Researcher: The target is a DUF4365 domain-containing protein from Clostridium, possibly just one domain of it: MDKNLDNMSTAELGNYAKGFLSDILKNLGVNVIDYKHNEANICVKGKADFFKLKVKSIRKPNTGYIKIKKKDIDTQDNSLFIATILFYRDEISKIFLIPVVDLTGDNDLFRDRDYKGKKSTPEWGLNVTEKNMNILNQYELSKMISKLM

The starting design is a 90-residue minibinder: MEEESESSYEEELEELKKAREMAEDIMEKAEDKEEIRYGVRAFLKMLADLFERAERTNLSHREAEPLFIIFEILYDQIKEFAREYRRKNQ

The predicted pose of the binder on its target:
């Protein structure tokens, strides 16, 4: 199967990213379930809990900022993760699982954007820059996968 | 002229061979811990399957990516199991 991500629309990339992550999780023994949730792209059954993944992806080096509408997530929900995929052309892509409860953290990776006095929808942001990779690497899939079991 | 992509593929295969050797070493040392043994068996089966497919097909970067990611995560899990086993059985 030959995939050229550079030619994909935003919608096509999102669908590819969902399948890409779902297949990886299944092969790692994560119990990915067929359940439609309004605000989640992937749902997972752990031993005692259910988890929800909202999938976001970008193509490096083209973009470095991810927007998440505040109305789409509840930052008090311990079962919800932002699954972030950075697609690279010449390197193995990187996957991160960020608990949404961490989005209120005080660091350069997380941005709180309310757009005071403007019509834009309030959002959380992930500022994916090279200097923020040290923060982001704490959420890499290998370190976070056990939380979905 | 651009042979780096084929070299990168061969590097992935060599890394998988090294990981298999490490997994076998962990398996030998962790015989008293069934969860570690189960993890190593699953890893070795995955590794054998990856080698077989890689030898039979000309994998593109996109085709190999999920397999390498899965491998790295299983490899890290096996190393963590081995560290825990060593601490408990000094």
């Amino acid at each position: 199967m030959d995939k050229n991500l550079d030619n994909m629309s935003t919608a096509e990339l999102g669908n590819y990213a969902k399948g890409f992550l779902s297949d990886i999780l299944k092969n790692l023994g994560v119990n990915v379930i067929d359940y439609k949730h309004n605000e989640a792209n992937i749902c997972v059954k752990g031993k005692a809990d259910f988890f929800k993944l909202k999938v976001k992806s970008i193509r490096k080096p083209n973009t470095g900022y991810i927007k998440i509408k505040k109305k789409d997530i509840d930052t008090q929900d311990n079962s919800l993760f932002i699954a972030t995929i950075l697609f690279y052309r010449d390197e193995i892509s990187k996957i991160f699982l960020i608990p949404v409860v961490d989005l209120t953290g005080d660091n350069d990776l997380f941005r709180d954007r309310d757009y005071k006095g403007k019509k834009s929808t309030p959002e959380w942001g992930l500022n994916v820059t090279e200097k923020n990779m040290n923060i982001l690497n704490q959420y890499e899939l290998s370190k976070m996968i056990s939380k979905l079991m | 002229m651009e042979e780096e992509s084929e070299s990168s593929y061969e590097e992935e295969l060599e890394e998988l061979k090294k990981a298999r050797e490490m997994a076998e070493d962990i398996m030998e040392k962790a015989e008293d811990k069934e969860e570690i043994r189960y993890g190593v068996r699953a890893f070795l089966k995955m590794l054998a399957d990856l080698f077989e497919r890689a030898e039979r097909t000309n994998l593109s970067h996109r085709e190999a990516e999920p397999l390498f990611i899965i491998f790295e995560i299983l490899y890290d899990q096996i190393k963590e199991f081995a560290r825990e086993y060593r601490r408990k059985n000094q």

Where do they meet?

Modeller: The binder's third helix lies across a hydrophobic patch formed by the target's F20, I24, L28, I92, I95 and L141, with the target's N-terminal loop at one end. All structures and binding effects here are computed, so they are presumably sensible estimates, but none is a measurement. Each step is compared with the baseline, the best design so far.

Researcher: Take F68L with I73T, both in the third helix. What do they do?

Modeller: F68 rests on target I92, and I73 on target L28, L141 and S142. Predicted binding is improved, so both edits enter the baseline. L68 still reaches I92, while T73 keeps L28 and S142. Smaller side chains may let the helix settle more comfortably, though neither edit can be credited alone.

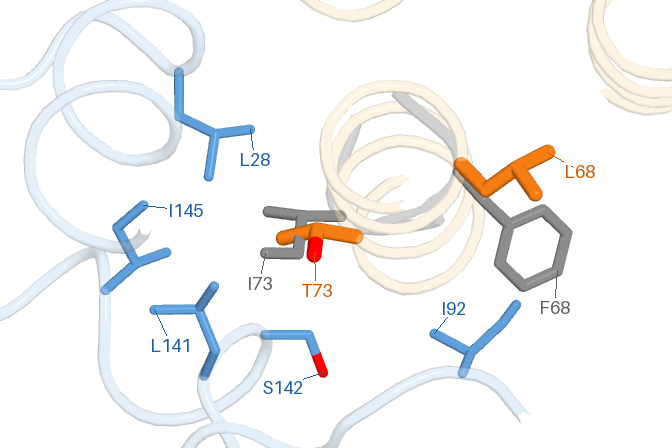
F68L and I73T near target L28, I92, L141 and S142, with old side chains gray, new ones orange and target residues blue. Throughout, dashed lines are the polar contacts of just the one model drawn; the discussion ignores those that don't recur across predictions.

Researcher: What about R56A in the second helix and E80N in the third?

Modeller: Neither original residue has a lasting contact with the target. The pair ranks worse and is dropped. The replacements make no lasting contact either, and binder H61 gains one with target I92, so the contacts don't explain the loss.

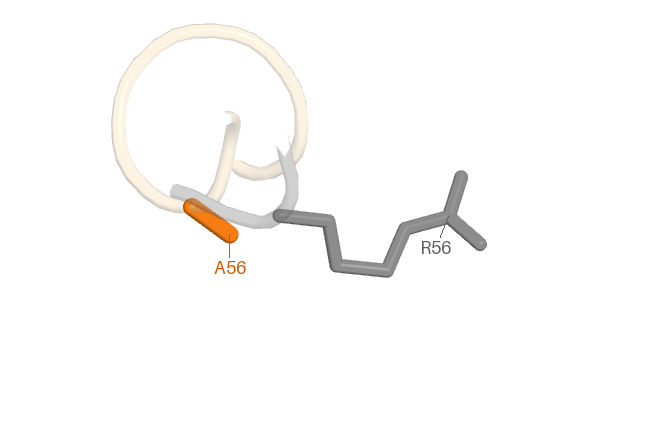
R56A, with the old binder laid onto the new pose and no target residue close enough to draw.

Researcher: And H61D with R62Y, at the start of the third helix?

Modeller: H61 touches target E91; R62 lies against target L5 and hydrogen-bonds to the backbone of Y88. Predicted affinity decreases sharply. Both new residues engage the target's N-terminal loop: D61 bonds to the K3 backbone, and Y62 bonds to the N4 backbone while touching L5 and Y16. Binder E65 gains a salt bridge with K3. Losing the arginine, or putting D61 near the negative charge of target D2, may outweigh these gains.

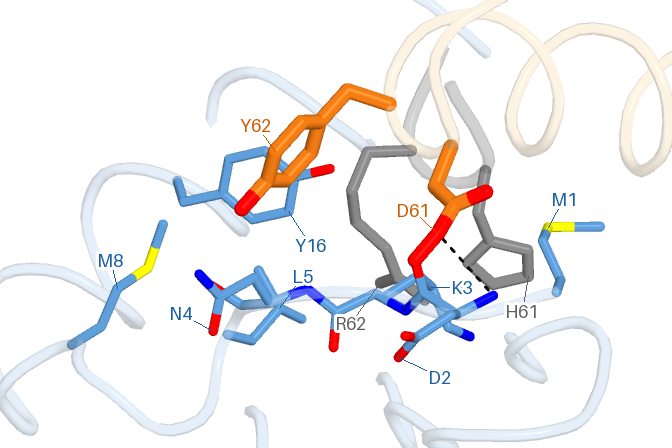
H61D and R62Y beside target D2, K3, N4, L5 and Y16.

Researcher: Suppose H61D comes with R62Q instead.

Modeller: The same contacts with target E91, L5 and Y88 are at stake. This variant is much less likely to bind, by the model. D61 touches target M1 and bonds to the D2 backbone, but Q62 only grazes N4 and Y16. The pose shifts, and binder R20 loses its hydrogen bond to the backbone of target N27. A shorter, neutral glutamine may anchor poorly here, although D61 could share the blame.

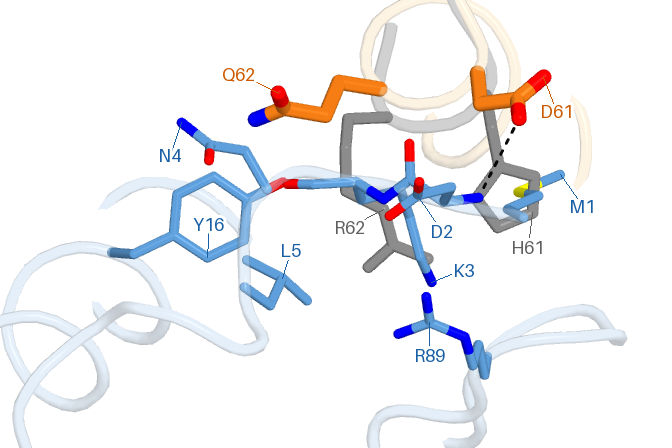
H61D and R62Q near target M1, D2, N4 and Y16.

Researcher: How does R62Y fare alongside L13S?

Modeller: L13, in the first helix, just brushes target N27, and R62 has its L5 and Y88 contacts. Predicted binding is greatly reduced, and no reliable pose emerges. Tyrosine at 62 is again suspect, but serine at 13 could also weaken the binder's own helix packing.

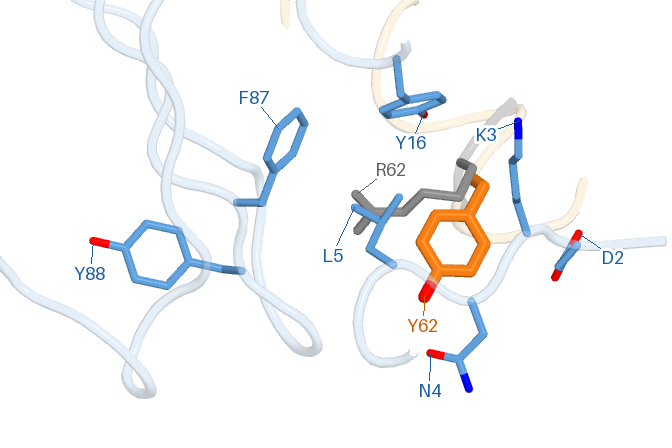
R62Y among target N4, L5, Y16 and Y88.

Researcher: What happens with I70M and L74M?

Modeller: I70 sits against target I24, N27 and L28, and L74 also meets L28. The change is computed to be strongly unfavorable, leaving the binder's placement uncertain. Methionine is hydrophobic but flexible and unbranched, so this patch may need a particular shape as well as a nonpolar surface.

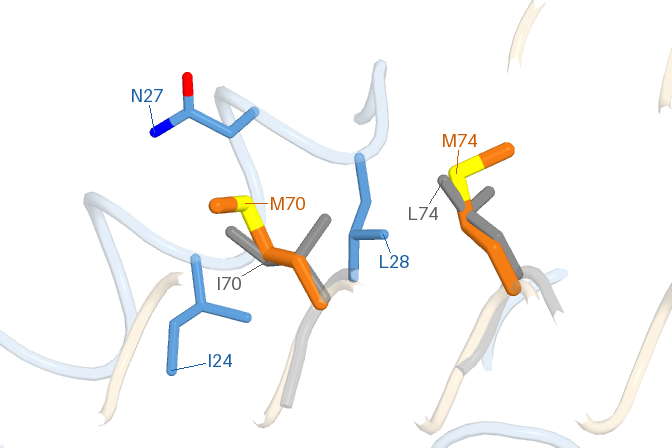
I70M and L74M facing target I24, N27 and L28.

Researcher: And D32S with E65D?

Modeller: D32 is in a binder loop with no stable target contact. E65 touches target F20, I92 and S93, hydrogen-bonding to both the backbone and side chain of S93. Predicted affinity increases, and the baseline takes both edits. D65 gives up I92 but keeps F20 and the hydrogen bonds, while binder I69 now reaches S93. The shorter acid may hold the helix closer. S32 makes no lasting contact, though an indirect contribution is possible.

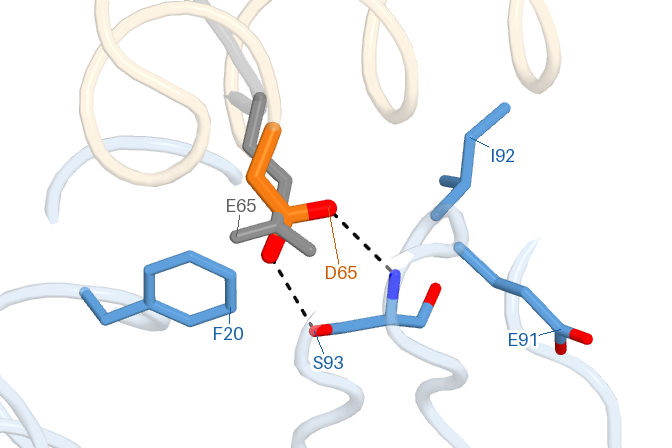
E65D beside target F20, I92 and S93.

Researcher: What do R62F and D76N do?

Modeller: R62 still meets target L5 and the Y88 backbone, and D76 hydrogen-bonds to target S142. Predicted binding is essentially unchanged, so the baseline stays. F62 lies along target K3, N4 and L5, while N76 keeps only a faint touch on S142. The ring's packing may offset the lost hydrogen bonds, or those bonds may matter little.

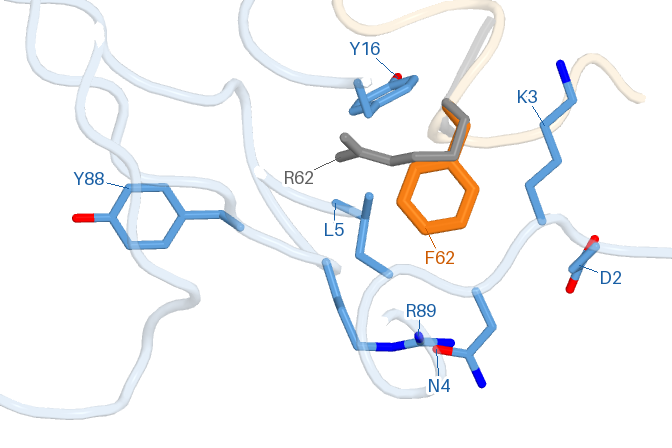
R62F near target K3, N4, L5 and Y88.

Researcher: How about D65Y with I69L?

Modeller: D65 touches target F20 and bonds to S93. I69 is central, contacting target F20, I24, I92, S93 and I95. The variant ranks far worse, with no dependable pose. A bulky tyrosine probably cannot reproduce the aspartate's bonds, and leucine's different branching may fit the hydrophobic patch poorly. Either could be responsible.

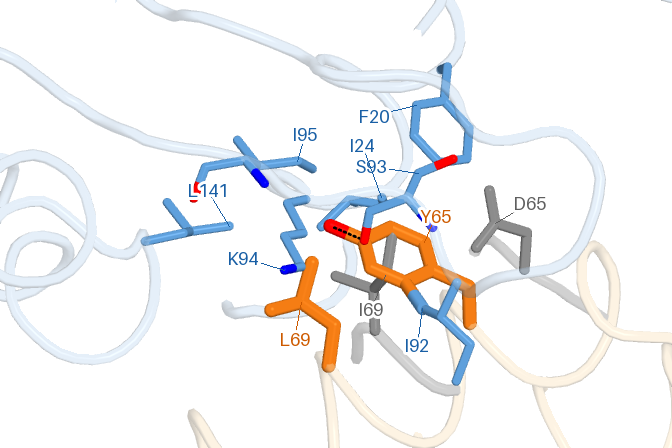
D65Y and I69L facing target F20, I24, I92, S93 and I95.

Researcher: Further along that helix, what about L74N and Q77H?

Modeller: L74 covers target L28, and Q77 lightly contacts target I145. Predicted binding drops steeply. N74 scarcely reaches L28, and H77 has no lasting partner. New contacts from binder L13 to target N27 and binder H61 to target D90 do not compensate. The likely cost is replacing a hydrophobic partner for L28 with a polar amide.

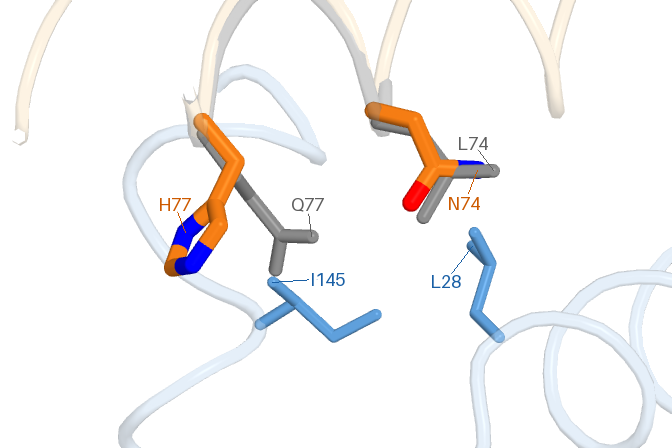
L74N and Q77H near target L28 and I145.

Researcher: And D65E together with L74D?

Modeller: D65 holds target F20 and S93, and L74 holds L28. By the model, binding becomes far less likely, and the pose is unresolved. Glutamate at 65 was compatible with the starting interface, so suspicion falls mainly on D74, which would put a charge against a leucine.

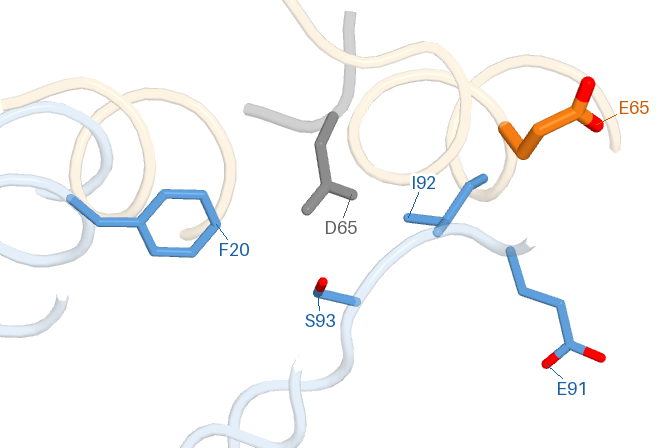
D65E near target F20, I92 and S93, with the variant laid onto the earlier design's pose.

Researcher: What if R62F is paired with R20V?

Modeller: Binder R20, in the first helix, skims target K26 through G29, while R62 meets L5 and Y88. The pair is computed to be unfavorable. V20 loses touch with the target, and F62 contacts only L5. Binder H61 loses its bond to the target E91 backbone, though binder E72 gains contact with I92. Since R62F appeared in a neutral step, losing R20's reach may be the cause, but the accompanying edits differ.

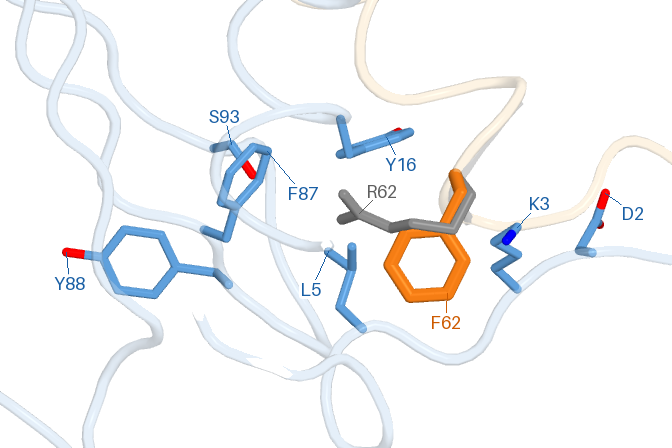
R62F near target L5, Y16 and Y88.

Researcher: How does H61D do with E72F?

Modeller: In this baseline, H61 hydrogen-bonds to the backbone of target Y88, R89 and E91, and E72 is only just in contact with target I92. Predicted binding is improved, and both edits are carried forward. F72 lays its ring against I92, a better chemical match than an acid. D61 switches to target M1, D2 and K3, bonding to the D2 backbone. Binder R62 trades the Y88 backbone for that of N4, and D65 forms a salt bridge with K3, while D76 loses its bond to S142. H61D fared badly when R62 was also replaced, so it may depend on that arginine, or F72 may supply the gain.

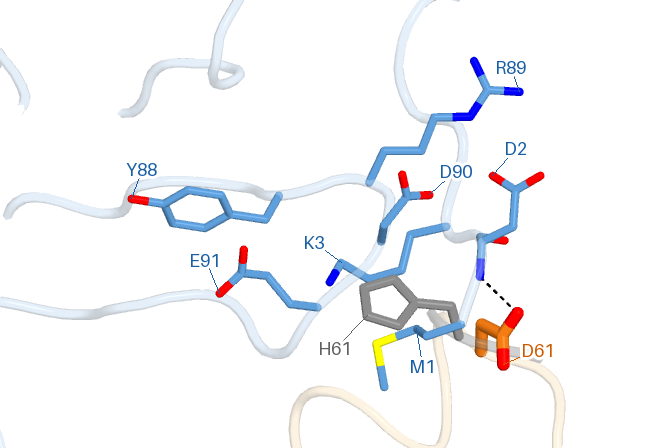
H61D among target M1, D2, K3, Y88, R89 and E91.

Researcher: From there, what about R62Y with L74K?

Modeller: R62 now bonds to the backbone of target K3 and N4 and touches L5; L74 remains on L28. Predicted affinity falls a long way, and the model cannot place the binder with confidence. Plausibly both edits hurt, one removing the arginine's hold on the loop and the other bringing a charge to the hydrophobic patch.

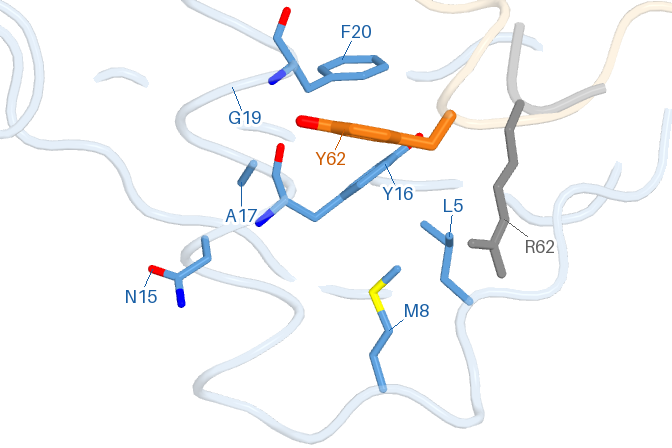
R62Y near target L5, M8, Y16 and F20, with the variant laid onto the earlier design's pose.

Researcher: And A64K with E80N?

Modeller: A64 has a marginal contact with target M1, and E80 has no steady partner. Predicted binding is reduced. Neither replacement holds on to the target, so the contacts say little. E80N has now appeared in two unfavorable steps, and asparagine's low helix propensity is a possible reason.

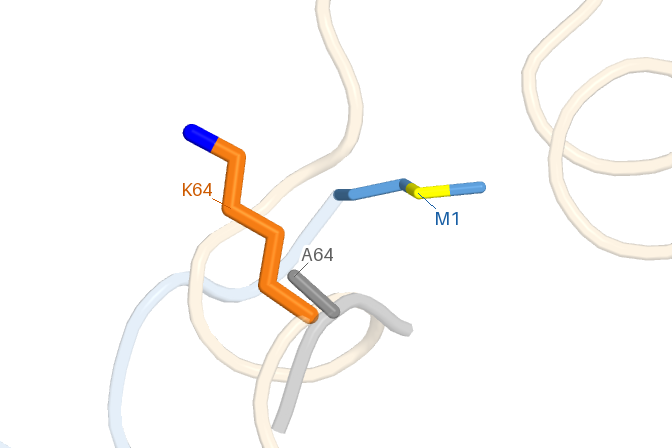
A64K near target M1.

Researcher: What is the effect of F43Y with R62Y?

Modeller: F43, in the second helix, makes no regular target contact, whereas R62 grips the target's K3 to L5 stretch. This combination ranks much worse. Y43 also stays off the target. Y62 touches K3, N4, L5 and Y16 and keeps the N4 backbone bond, but not the one to K3. Every step containing R62Y has fared badly, which suggests a poor fit despite those contacts, though the added hydroxyl at 43 could also disturb the binder's fold.

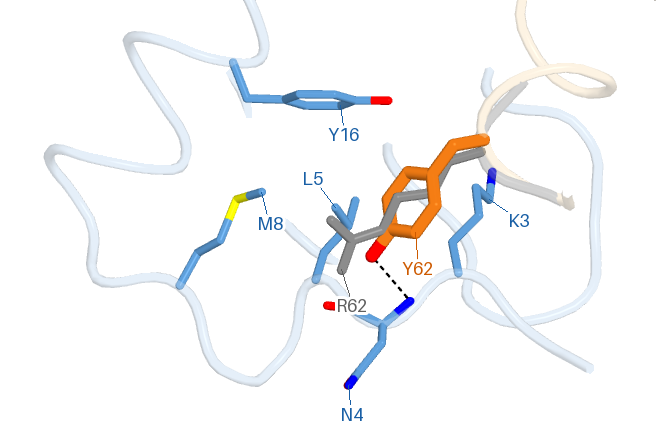
R62Y against target K3, N4, L5 and Y16.

Researcher: How about R20S and L68R?

Modeller: Binder R20 now bonds to the backbone of target N27 and lies over L28 and G29; L68 rests on I92. Predicted affinity decreases. S20 bonds to the backbone of N27 and L28 but loses G29, R68 still touches I92, and binder T73 loses target L141 as L13 gains N27. Serine covers less surface, and arginine is probably a poorer neighbor for isoleucine than leucine is.

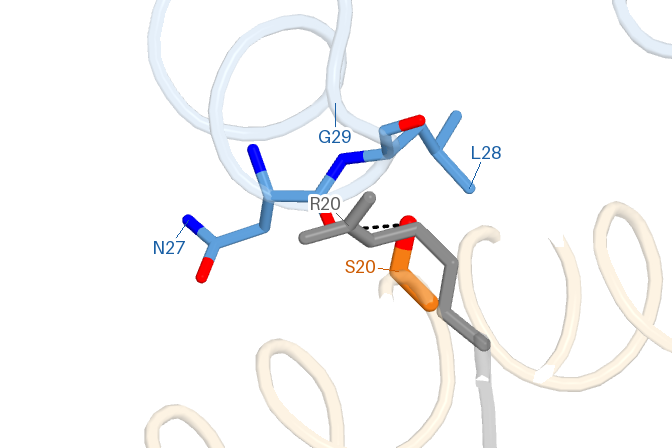
R20S beside target N27, L28 and G29.

Researcher: And R20K with I70T?

Modeller: R20 has those same N27, L28 and G29 contacts, and I70 lies against target I24, N27 and L28. The model finds the variant far less likely to bind and gives no trustworthy pose. Lysine keeps the charge, so the likelier problem is the smaller, polar threonine in the hydrophobic patch, although the edits are not separated.

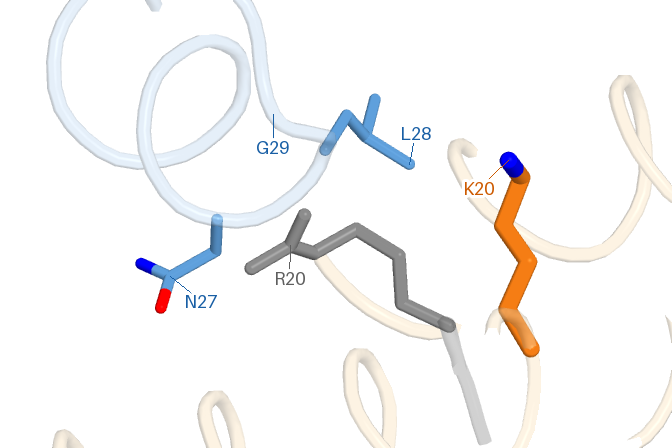
R20K near target N27, L28 and G29, with the variant laid onto the earlier design's pose.

Researcher: Which design comes out best overall?

Modeller: The one carrying D32S, H61D, E65D, F68L, E72F and I73T. It ranks far better than the start, with a confidently predicted interface. Its sequence is: MEEESESSYEEELEELKKAREMAEDIMEKAESKEEIRYGVRAFLKMLADLFERAERTNLSDREADPLLIIFFTLYDQIKEFAREYRRKNQ

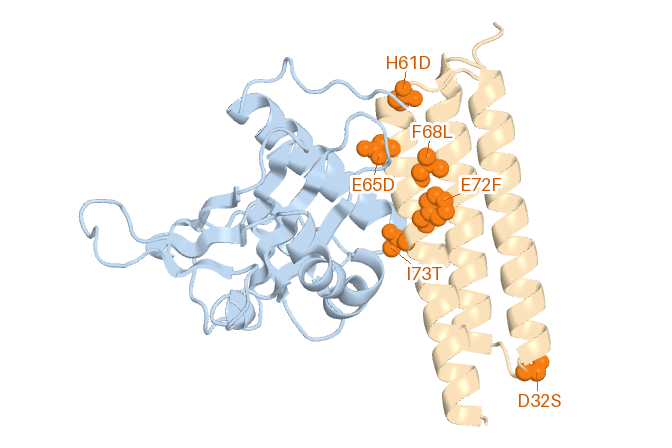
The final complex, with the target pale blue, the binder pale orange and side chains that differ from the start as orange spheres.

Researcher: So what does this target want from a binder?

Modeller: The predictions favor a helix with a closely fitted hydrophobic face. Binder P66, I69, I70 and L74 cover target F20, I24, L28 and I95, L68 and F72 meet target I92, and the small T73 fits by L28, L141 and S142.

Around that face, they favor a short acid at binder 65 to bond with target S93 and pair with K3, and D61 alongside R62 to hold the target's N-terminal backbone. A long arginine at binder 20 reaches target N27 to G29.

They disfavor polar or charged residues at 70 and 74, tyrosine at 62 or 65, and even mild hydrophobic swaps at 69, 70 and 74. Asparagine at 80 also looks best avoided, despite making no lasting target contact. Because the edits all come in pairs, each single-position preference remains an inference.